Designing a nanobody against a YciI family protein

A surface built from helices, strands and loops poses a mixed chemical problem. Its hydrophobic side chains reward burial, but any charge or backbone group that a binder strips of water needs a new partner. The target here is a YciI family protein from Pseudonocardiaceae, possibly a single domain of it, and the binder is a 119-residue nanobody. All structures and outcomes are model predictions, and experiments might show different effects.

Target sequence: MIVLELAFTDAPERLAARPAHRQRLAELHADGRLVMAGPWSDDSGALLIFRTDRAGLDEIMATDPYYSTPGVTIAALREWQPIIE

Starting nanobody: EVQLLESGGGLVQPGGSLRLSCAASGRNVSFYPMAWFRQAPGKERELVSEIDYNGYTKYADSVKGRFTISRDNSKNTLYLQMNSLKPEDTAVYYCNAADLWNGKIYNYWGQGTLVTVSS

Modelled complex:
């Protein structure tokens, strides 16, 4: 699995892009590529857990303009092997 | 692996223009911070320009207003438009991509393309 962490700053473009992004996350969740996702409780960033390889995640990110939107920074991108699911 | 291949270098007169390209392969680099560096003979490699995945750009003071960095994610390619070229811009230009992966930064470099600005 791959863990993606995002960090947010104030930008109106981020909030404008969020509804379309959340719709894409719902589609990825429905097809099993996204395990779970959500913002930190203070909205300072988000955590996303993907059931893909790196190439699959690169394609997902390239097709969603949210990740290149002002106010969105990639804080971490890491492989993860859960022992409890 | 990310592989970077620069092109577009050559001989040009002072005041002329060149456009450098850096084609990335092996991975989609849309979310890699990318940069152009240059190295003139007898000098250390220096940062020329950088672009992040949010579209924010930075330029060395010596090239501000003359050079423009851009990227075309549909072609997995980075560009440097160089206008009003001067003899001091003569150098080998290198493409750089930085991948943050598993808590480490992996820097990828091209082989370079030579730009010569001479009368």
């Amino acid at each position: 699995m791959i863990v993606l962490e995002l960090a947010f700053t104030d930008a109106p473009e981020r909030l404008a892009a969020r509804p379309a992004h959340r719709q894409r996350l719902a589609e990825l969740h429905a097809d099993g590529r996204l395990v779970m996702a959500g913002p930190w409780s203070d909205d300072s960033g988000a955590l996303l857990i993907f059931r893909t390889d790196r190439a699959g995640l690169d394609e997902i990110m390239a097709t969603d303009p949210y990740y290149s939107t002002p106010g969105v920074t990639i804080a971490a991108l890491r492989e993860w092997q859960p022992i409890i699911e | 692996e990310v592989q970077l291949l620069e092109s577009g270098g050559g001989l040009v007169q002072p005041g002329g223009s060149l456009r450098l390209s850096c084609a990335a392969s092996g991975r989609n680099v849309s979310f890699y911070p990318m940069a152009w560096f240059r190295q003139a003979p007898g000098k250390e490699r220096e940062l020329v320009s950088e672009i992040d995945y949010n579209g924010y750009t930075k330029y060395a003071d010596s090239v501000k207003g003359r050079f423009t960095i851009s990227r075309d994610n549909s072609k997995n390619t980075l560009y440097l438009q160089m206008n009003s070229l001067k003899p001091e811009d003569t150098a080998v230009y290198y493409c750089n991509a930085a991948d943050l992966w598993n808590g480490k930064i992996y820097n990828y470099w091209g082989q370079g393309t030579l730009v010569t600005v001479s009368s």

Residues are numbered sequentially along each chain, not by an antibody scheme. Each trial alters the current lead, the best design so far, which is initially the starting nanobody.

1. The replacements p.Phe31Trp in CDR1 and p.Asn54Leu in CDR2 are made in a nanobody that cannot be reliably placed on the target, so neither old residue has known contacts. With this pair, the binder is predicted to end up binding worse. The variant is equally hard to place, leaving no structural explanation, and is dropped.

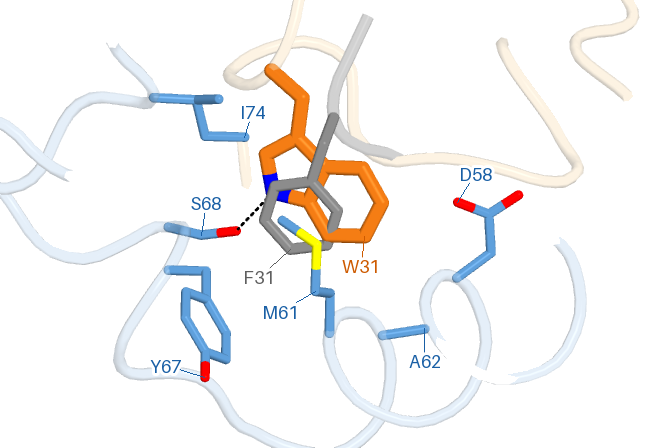
The p.Phe31Trp site near target Met61, Ala62 and Tyr67, with the old side chain gray, the new one orange and target residues blue. The close-ups each come from a single predicted structure, whose polar contacts are dashed; only those that persist from model to model count as bonds in the text.

2. The replacement p.Tyr32Trp enlarges a CDR1 aromatic whose contacts are likewise unknown. When binding is examined, the predicted result is parity with the current lead. The larger ring brings no well-defined binding mode, and Tyr32 stays.

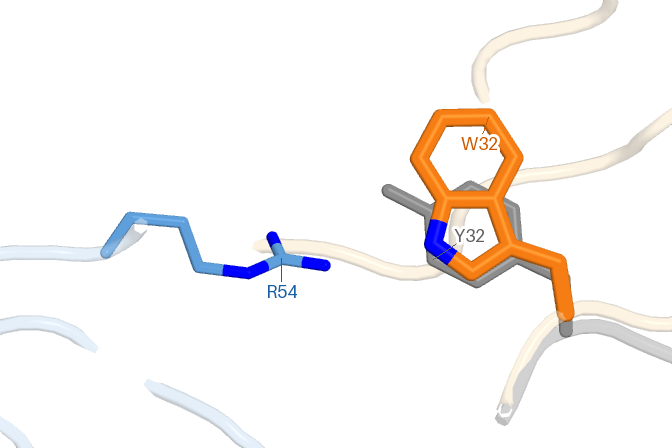
The p.Tyr32Trp site with target Arg54.

3. In CDR3, p.Asp99Glu lengthens an acidic side chain with no established partner. The predicted effect on binding is an improvement. A defined complex now emerges, with Glu99 lying against the target's helical Arg54 and forming a salt bridge. The extra methylene may help the carboxylate reach the arginine in this setting. The variant becomes the lead.

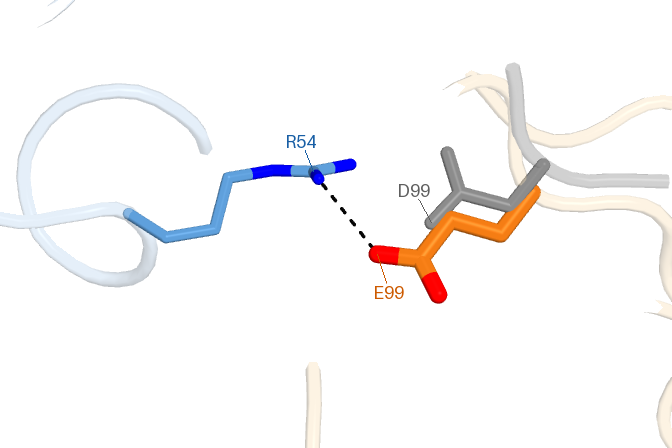
The p.Asp99Glu site with target Arg54.

4. The replacement p.Tyr53Asn removes a CDR2 ring that rests on target Ile74 and hydrogen-bonds to its backbone. Relative to the current lead, it makes the modelled interaction stronger, and it is kept. Asn53 hydrogen-bonds to the backbone of target Tyr67 and Val72, suggesting that a compact amide suits these main-chain groups. Binder Phe31 leaves Ile74, while binder Arg27, Asn28 and Asn54 gain contacts with target Asp58, Ala62 and Pro70, respectively.

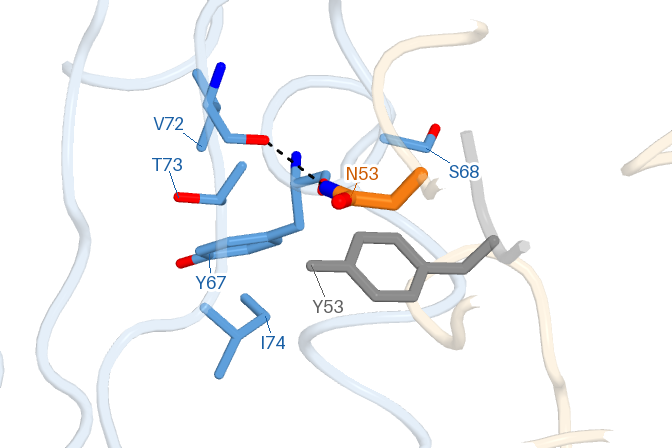
The p.Tyr53Asn site with target Tyr67, Val72 and Ile74.

5. Next, p.Phe31Ile is combined with p.Asn54Ala. Binder Phe31 lies against Met61 and Ala62 of the target, and binder Asn54 touches Pro70 and hydrogen-bonds to the backbone of Gly71 and Val72. Were the binder to take on both, the expected result would be improved binding. Ile31 retains Met61, Ala54 only grazes the loop around Pro70, and the Arg27 salt bridge disappears. Lost contacts do not explain a gain, though smaller side chains may seat more easily. Both are carried forward, with neither credited alone.

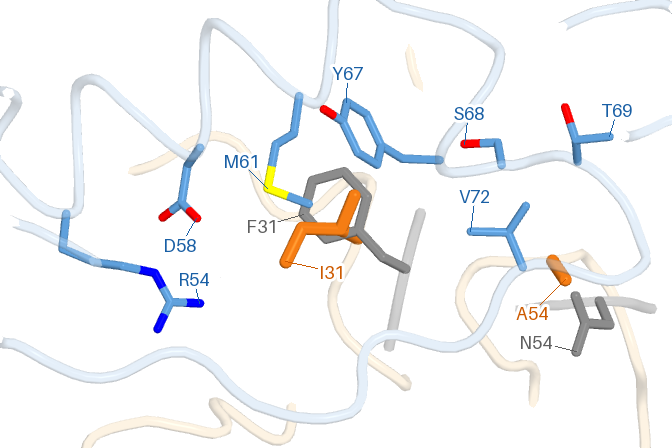
The p.Phe31Ile and p.Asn54Ala sites with target Met61, Tyr67, Ser68 and Val72.

6. The replacement p.Leu100Lys alters a CDR3 residue that packs against target Ala76 and hydrogen-bonds through its backbone to Arg54. Judged against the current lead, it confers essentially no change in predicted binding. Lys100 bonds to the backbone of Ile74 and binder Arg27 regains Asp58, but binder Trp101 loses Arg78. These shifts may cancel, and Leu100 remains.

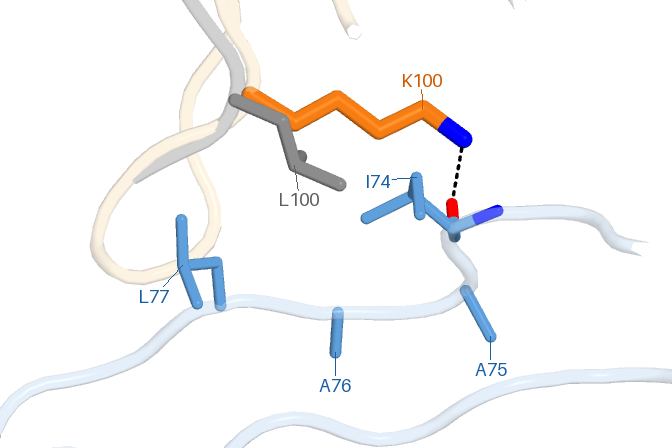
The p.Leu100Lys site with target Ile74 and Ala76.

7. The pair p.Arg27Leu and p.Trp101Gln alters CDR1 and CDR3. Arg27 sits near the like charge of target Arg54, while Trp101 spreads across Ile2, Arg54, Leu77, Arg78 and Glu79. The binder is predicted to end up binding far worse, and the pair is rejected. No reliable complex remains. Glutamine probably cannot replace the indole's broad contact with these largely strand-borne residues, but losing Arg27 may also contribute.

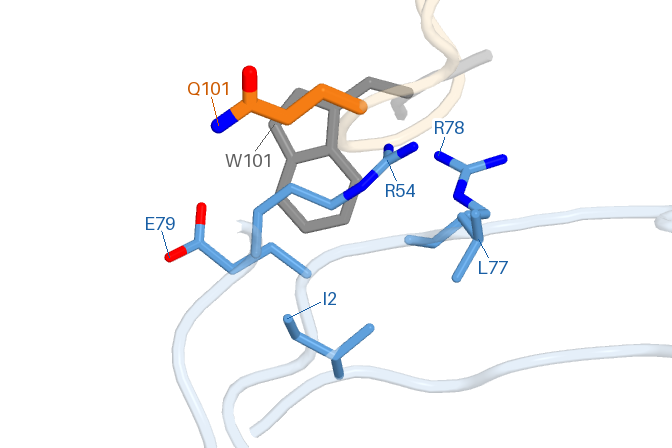
The p.Trp101Gln site, overlaid on the earlier design's complex, with target Ile2, Arg54 and Leu77 to Glu79.

8. The replacement p.Gly103Ala adds a methyl group to a CDR3 residue that only brushes target Arg78. The computed result is a large loss of binding relative to the current lead. Ala103 brushes Arg78 too, and binder Arg27 even recovers its salt bridge with Asp58, so contacts do not account for the loss. The loop may need a backbone conformation that favors glycine, which is retained.

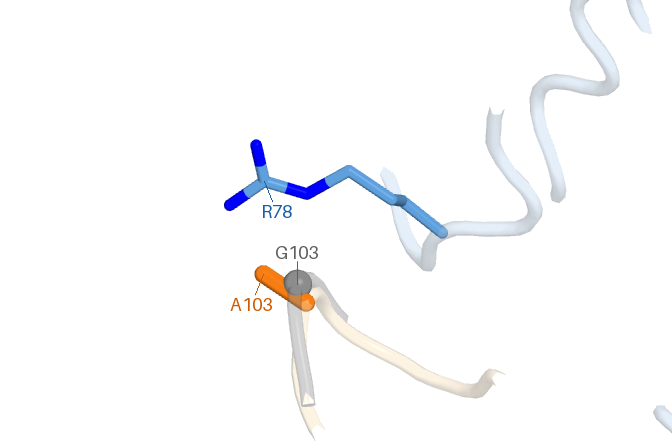
The p.Gly103Ala site with target Arg78.

9. This trial combines p.Asn53Phe, p.Tyr56Phe and p.Trp101Tyr. Asn53 bonds to the target backbone at Tyr67 and Val72, Tyr56 in CDR2 skims Pro70 and Gly71, and Trp101 covers the patch around Leu77. The predicted effect on binding is a severe reduction, and none is kept. The variant has no dependable placement. Phenylalanine lacks the amide's hydrogen-bonding groups and tyrosine offers less surface than tryptophan, but their shares cannot be separated.

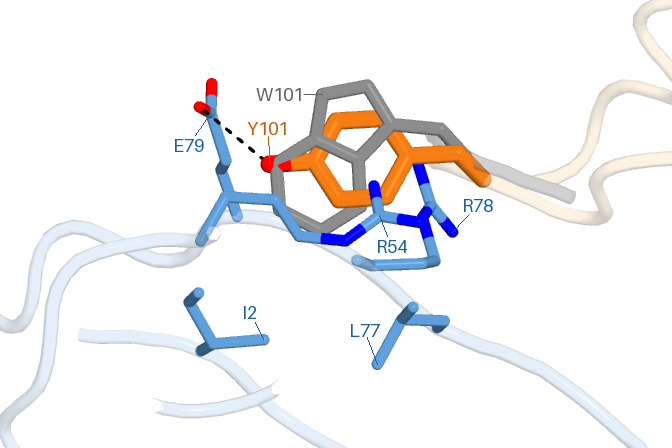
The p.Trp101Tyr site with target Ile2, Arg54 and Leu77 to Glu79.

10. In CDR3, p.Asn102Asp charges a residue that pairs backbone to backbone with target Leu77, packs against Glu79 and bonds to its main chain. Relative to the current lead, the modelled interaction becomes much weaker. Asp102 preserves the Leu77 bond and forms a salt bridge with Arg78, but loses Glu79, while binder Trp101 loses Arg78. The carboxylate lacks the amide's hydrogen-bond donor and is probably repelled by Glu79. Asn102 stays.

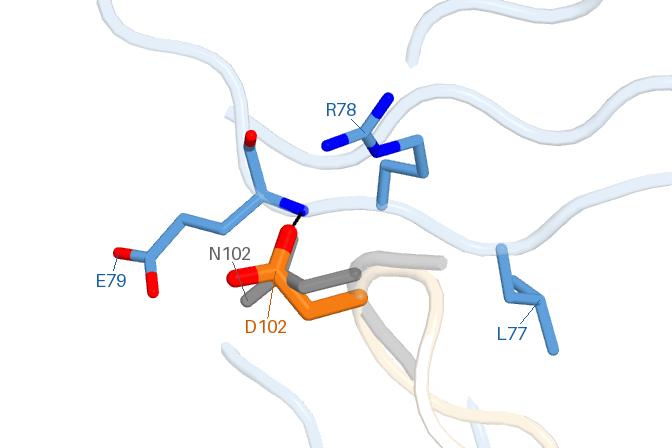
The p.Asn102Asp site with target Leu77, Arg78 and Glu79.

11. The replacement p.Gly103Ser puts a small polar side chain where glycine lightly touches target Arg78. Were the binder to adopt it, a large loss of binding would be expected. Ser103 makes the same faint contact, which explains nothing. Since alanine fares similarly, the likely obstacle is having a side chain here at all, and glycine stays.

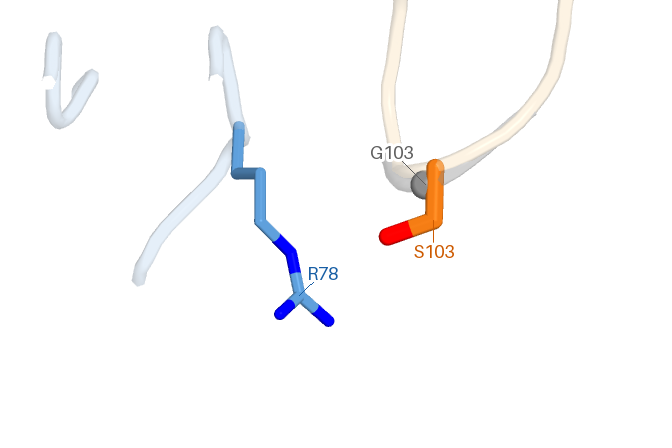
The p.Gly103Ser site with target Arg78.

12. Here p.Arg27Asn, p.Asn53Tyr and p.Leu100Lys come together. Arg27 lies near target Arg54, Asn53 bonds to the Tyr67 and Val72 backbone, and Leu100 contacts Arg54 and Ala76. Judged against the current lead, the set confers greatly diminished predicted binding and is discarded. The complex is no longer well defined. Lys100 alone is neutral in trial 6, so suspicion falls on the other two, particularly the reversal of trial 4.

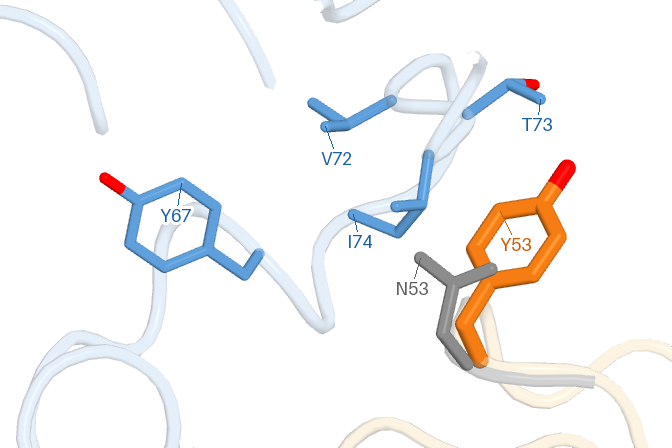
The p.Asn53Tyr site, overlaid on the earlier design's complex, with target Tyr67, Val72 and Ile74.

13. The replacement p.Leu100Tyr introduces a ring where leucine meets target Ala76 and makes a backbone hydrogen bond to Arg54. The binder is predicted to end up binding worse. Tyr100 has neither contact and only glances off Leu77. A rigid ring may fit here less readily than flexible leucine or lysine, and the lead is unchanged.

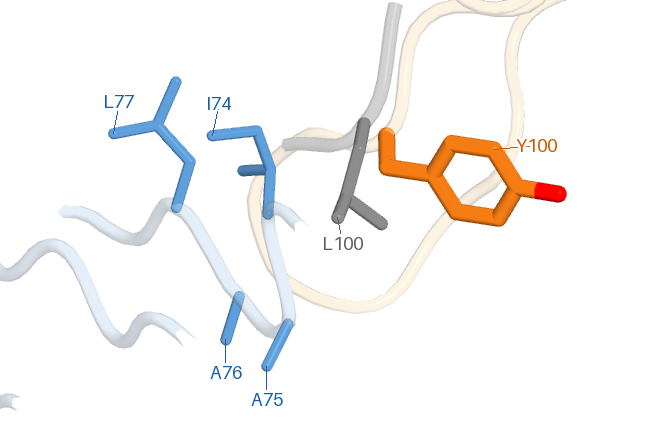
The p.Leu100Tyr site with target Ala76 and Leu77.

14. The replacements p.Ser30Tyr, p.Asn53Ala and p.Leu100Glu span all three CDRs. Ser30 rests on target Ala62, Asn53 bonds to Tyr67 and Val72, and Leu100 contacts Arg54 and Ala76. The computed result is a large loss of binding, with no trustworthy complex. Alanine cannot make the amide's hydrogen bonds, although the added ring or charge could also be responsible. All three are dropped.

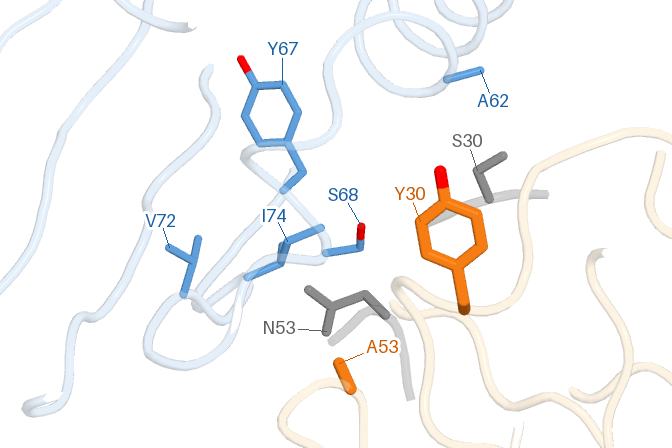
The p.Asn53Ala and p.Ser30Tyr sites with target Ala62, Tyr67 and Val72.

15. This trial joins p.Tyr32Met, p.Glu99Asp and p.Leu100Lys. Tyr32 packs against and hydrogen-bonds to target Arg54 and Asp58, Glu99 forms a salt bridge with Arg54, and Leu100 contacts Arg54 and Ala76. The predicted effect on binding is an improvement, and all three enter the lead. Met32 makes no persistent contact, Asp99 keeps the salt bridge, and Lys100 grazes Ile74 and Leu77. Binder Arg27 again pairs with Asp58, perhaps because the tyrosine has vacated it, though no replacement can be credited individually.

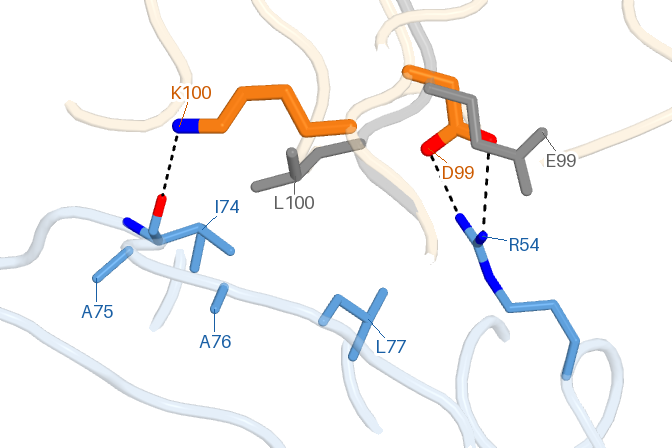
The p.Leu100Lys and p.Glu99Asp sites with target Arg54, Ile74 and Leu77.

16. The replacement p.Arg27Gln neutralizes a residue that forms a salt bridge with target Asp58 while lying near Arg54. Relative to the current lead, the modelled interaction becomes much weaker. Gln27 touches Asp58 and bonds to its backbone, and binder Asn28 and Ile31 gain contacts, but framework Asn73 loses its hydrogen bond to target Ser68. The charge pair apparently outweighs any repulsion from Arg54, and Arg27 stays.

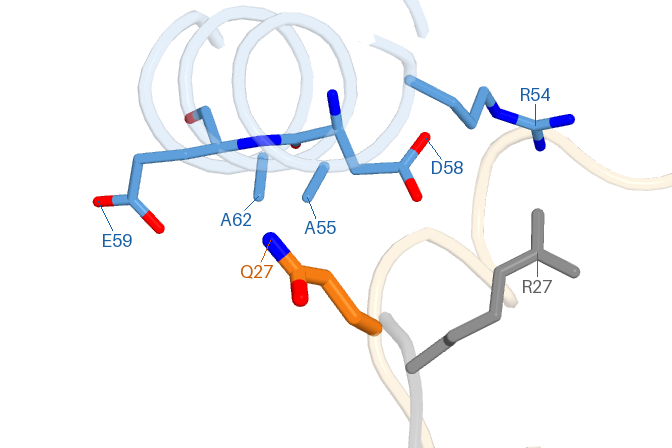
The p.Arg27Gln site with target Arg54, Asp58 and Ala62.

17. The replacement p.Asn53Asp alters the amide that bonds to the target backbone at Tyr67 and Val72 and now also packs against Ile74. Were the binder to take it on, the expected result would be a loss of binding. Asp53 only skims these residues, and binder Asn73 loses Ser68. As the shape is nearly unchanged, the missing donor or the cost of burying a charge is the likely cause. Asn53 is retained.

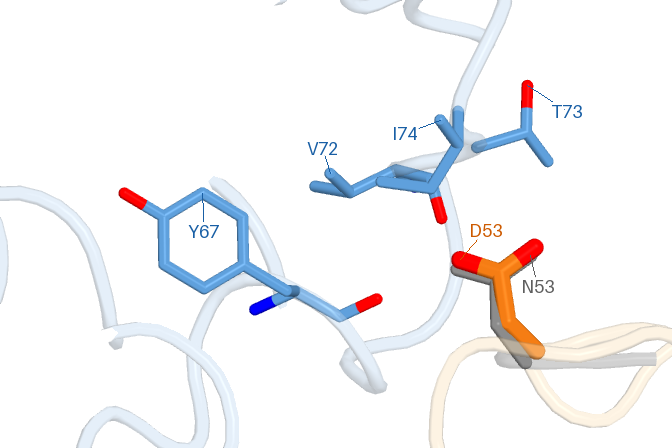
The p.Asn53Asp site with target Tyr67, Val72 and Ile74.

18. Within CDR1, p.Arg27Trp, p.Ile31Phe and p.Met32Glu are combined. Arg27 pairs with target Asp58, Ile31 rests on Met61, and Met32 has no regular partner. Judged against the current lead, they confer sharply diminished predicted binding and are rejected. Trp27 finds no lasting contact, Phe31 touches Met61 and Tyr67, Glu32 grazes Ile74, and binder Asn73 loses Ser68. The missing salt bridge is a plausible contributor, given trial 16.

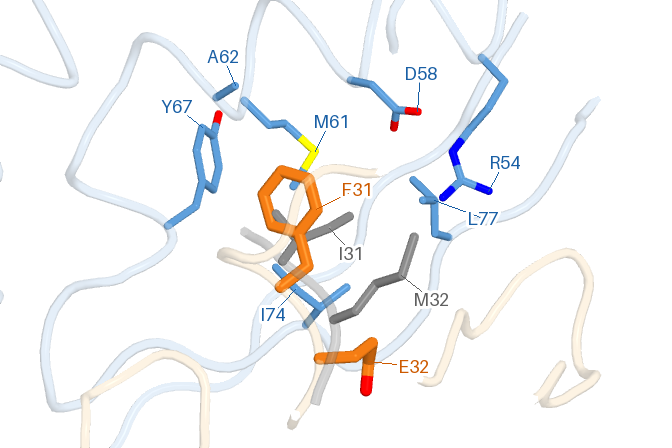
The p.Ile31Phe and p.Met32Glu sites with target Met61, Tyr67 and Ile74.

19. In CDR2, p.Asn53Val accompanies p.Ala54Lys. Asn53 contacts target Tyr67, Val72 and Ile74, and Ala54 lightly touches the stretch from Ser68 to Val72. The binder is predicted to end up binding worse, and neither is kept. Val53 rests on Ser68, while Lys54 packs against Ser68 and Pro70 and hydrogen-bonds to Thr73 and the Val72 backbone. These contacts, with new ones from CDR1, apparently do not repay the loss of the Asn53 bonds and of binder Asn73's bond to Ser68.

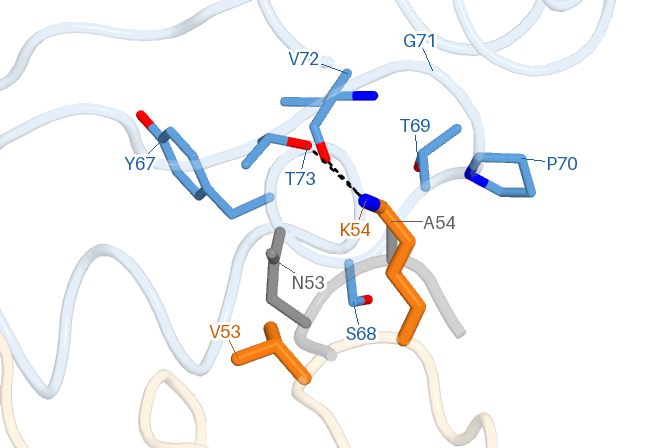
The p.Ala54Lys and p.Asn53Val sites with target Ser68, Pro70, Val72 and Thr73.

The best design overall is that of trial 15, which differs from the start by p.Phe31Ile, p.Tyr32Met, p.Tyr53Asn, p.Asn54Ala and p.Leu100Lys. It is predicted to bind far better than the starting nanobody, with moderate confidence in the modelled interface.

Final nanobody: EVQLLESGGGLVQPGGSLRLSCAASGRNVSIMPMAWFRQAPGKERELVSEIDNAGYTKYADSVKGRFTISRDNSKNTLYLQMNSLKPEDTAVYYCNAADKWNGKIYNYWGQGTLVTVSS

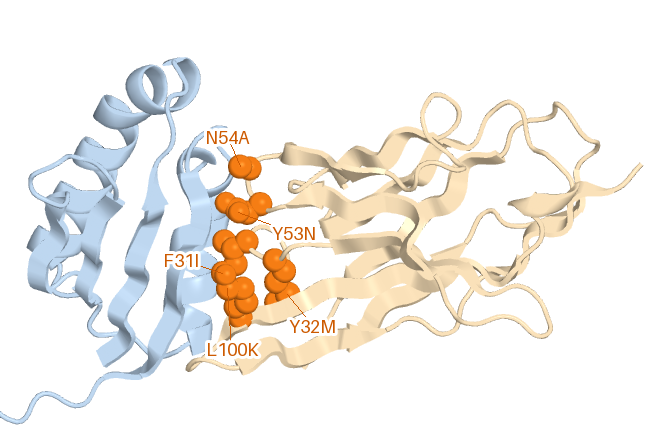
The final complex, with the target pale blue, the binder pale orange and side chains that differ from the start as orange spheres.

The predictions favor a binder that meets the target's helical charges with their opposites: arginine at position 27 for Asp58, and an acid at 99 for Arg54, with the preferred length apparently depending on its neighbors. They favor neutral amides against the target's backbone, with Asn53 at Tyr67 and Val72 and Asn102 at Leu77 and Glu79. Trp101 supplies broad packing across Ile2, Arg54 and Leu77 to Glu79, although it is never replaced alone. Binder Ile31 on Met61, Asn28 on Ala62 and framework Asn73 at Ser68 complete the interface, and position 100 accepts leucine or lysine.

The predictions disfavor aspartate at 53 or 102, tyrosine at 53 or 100, loss of the charge at 27, and even a small side chain in place of Gly103. Extra contacts seem to count for little when they displace these specific pairings.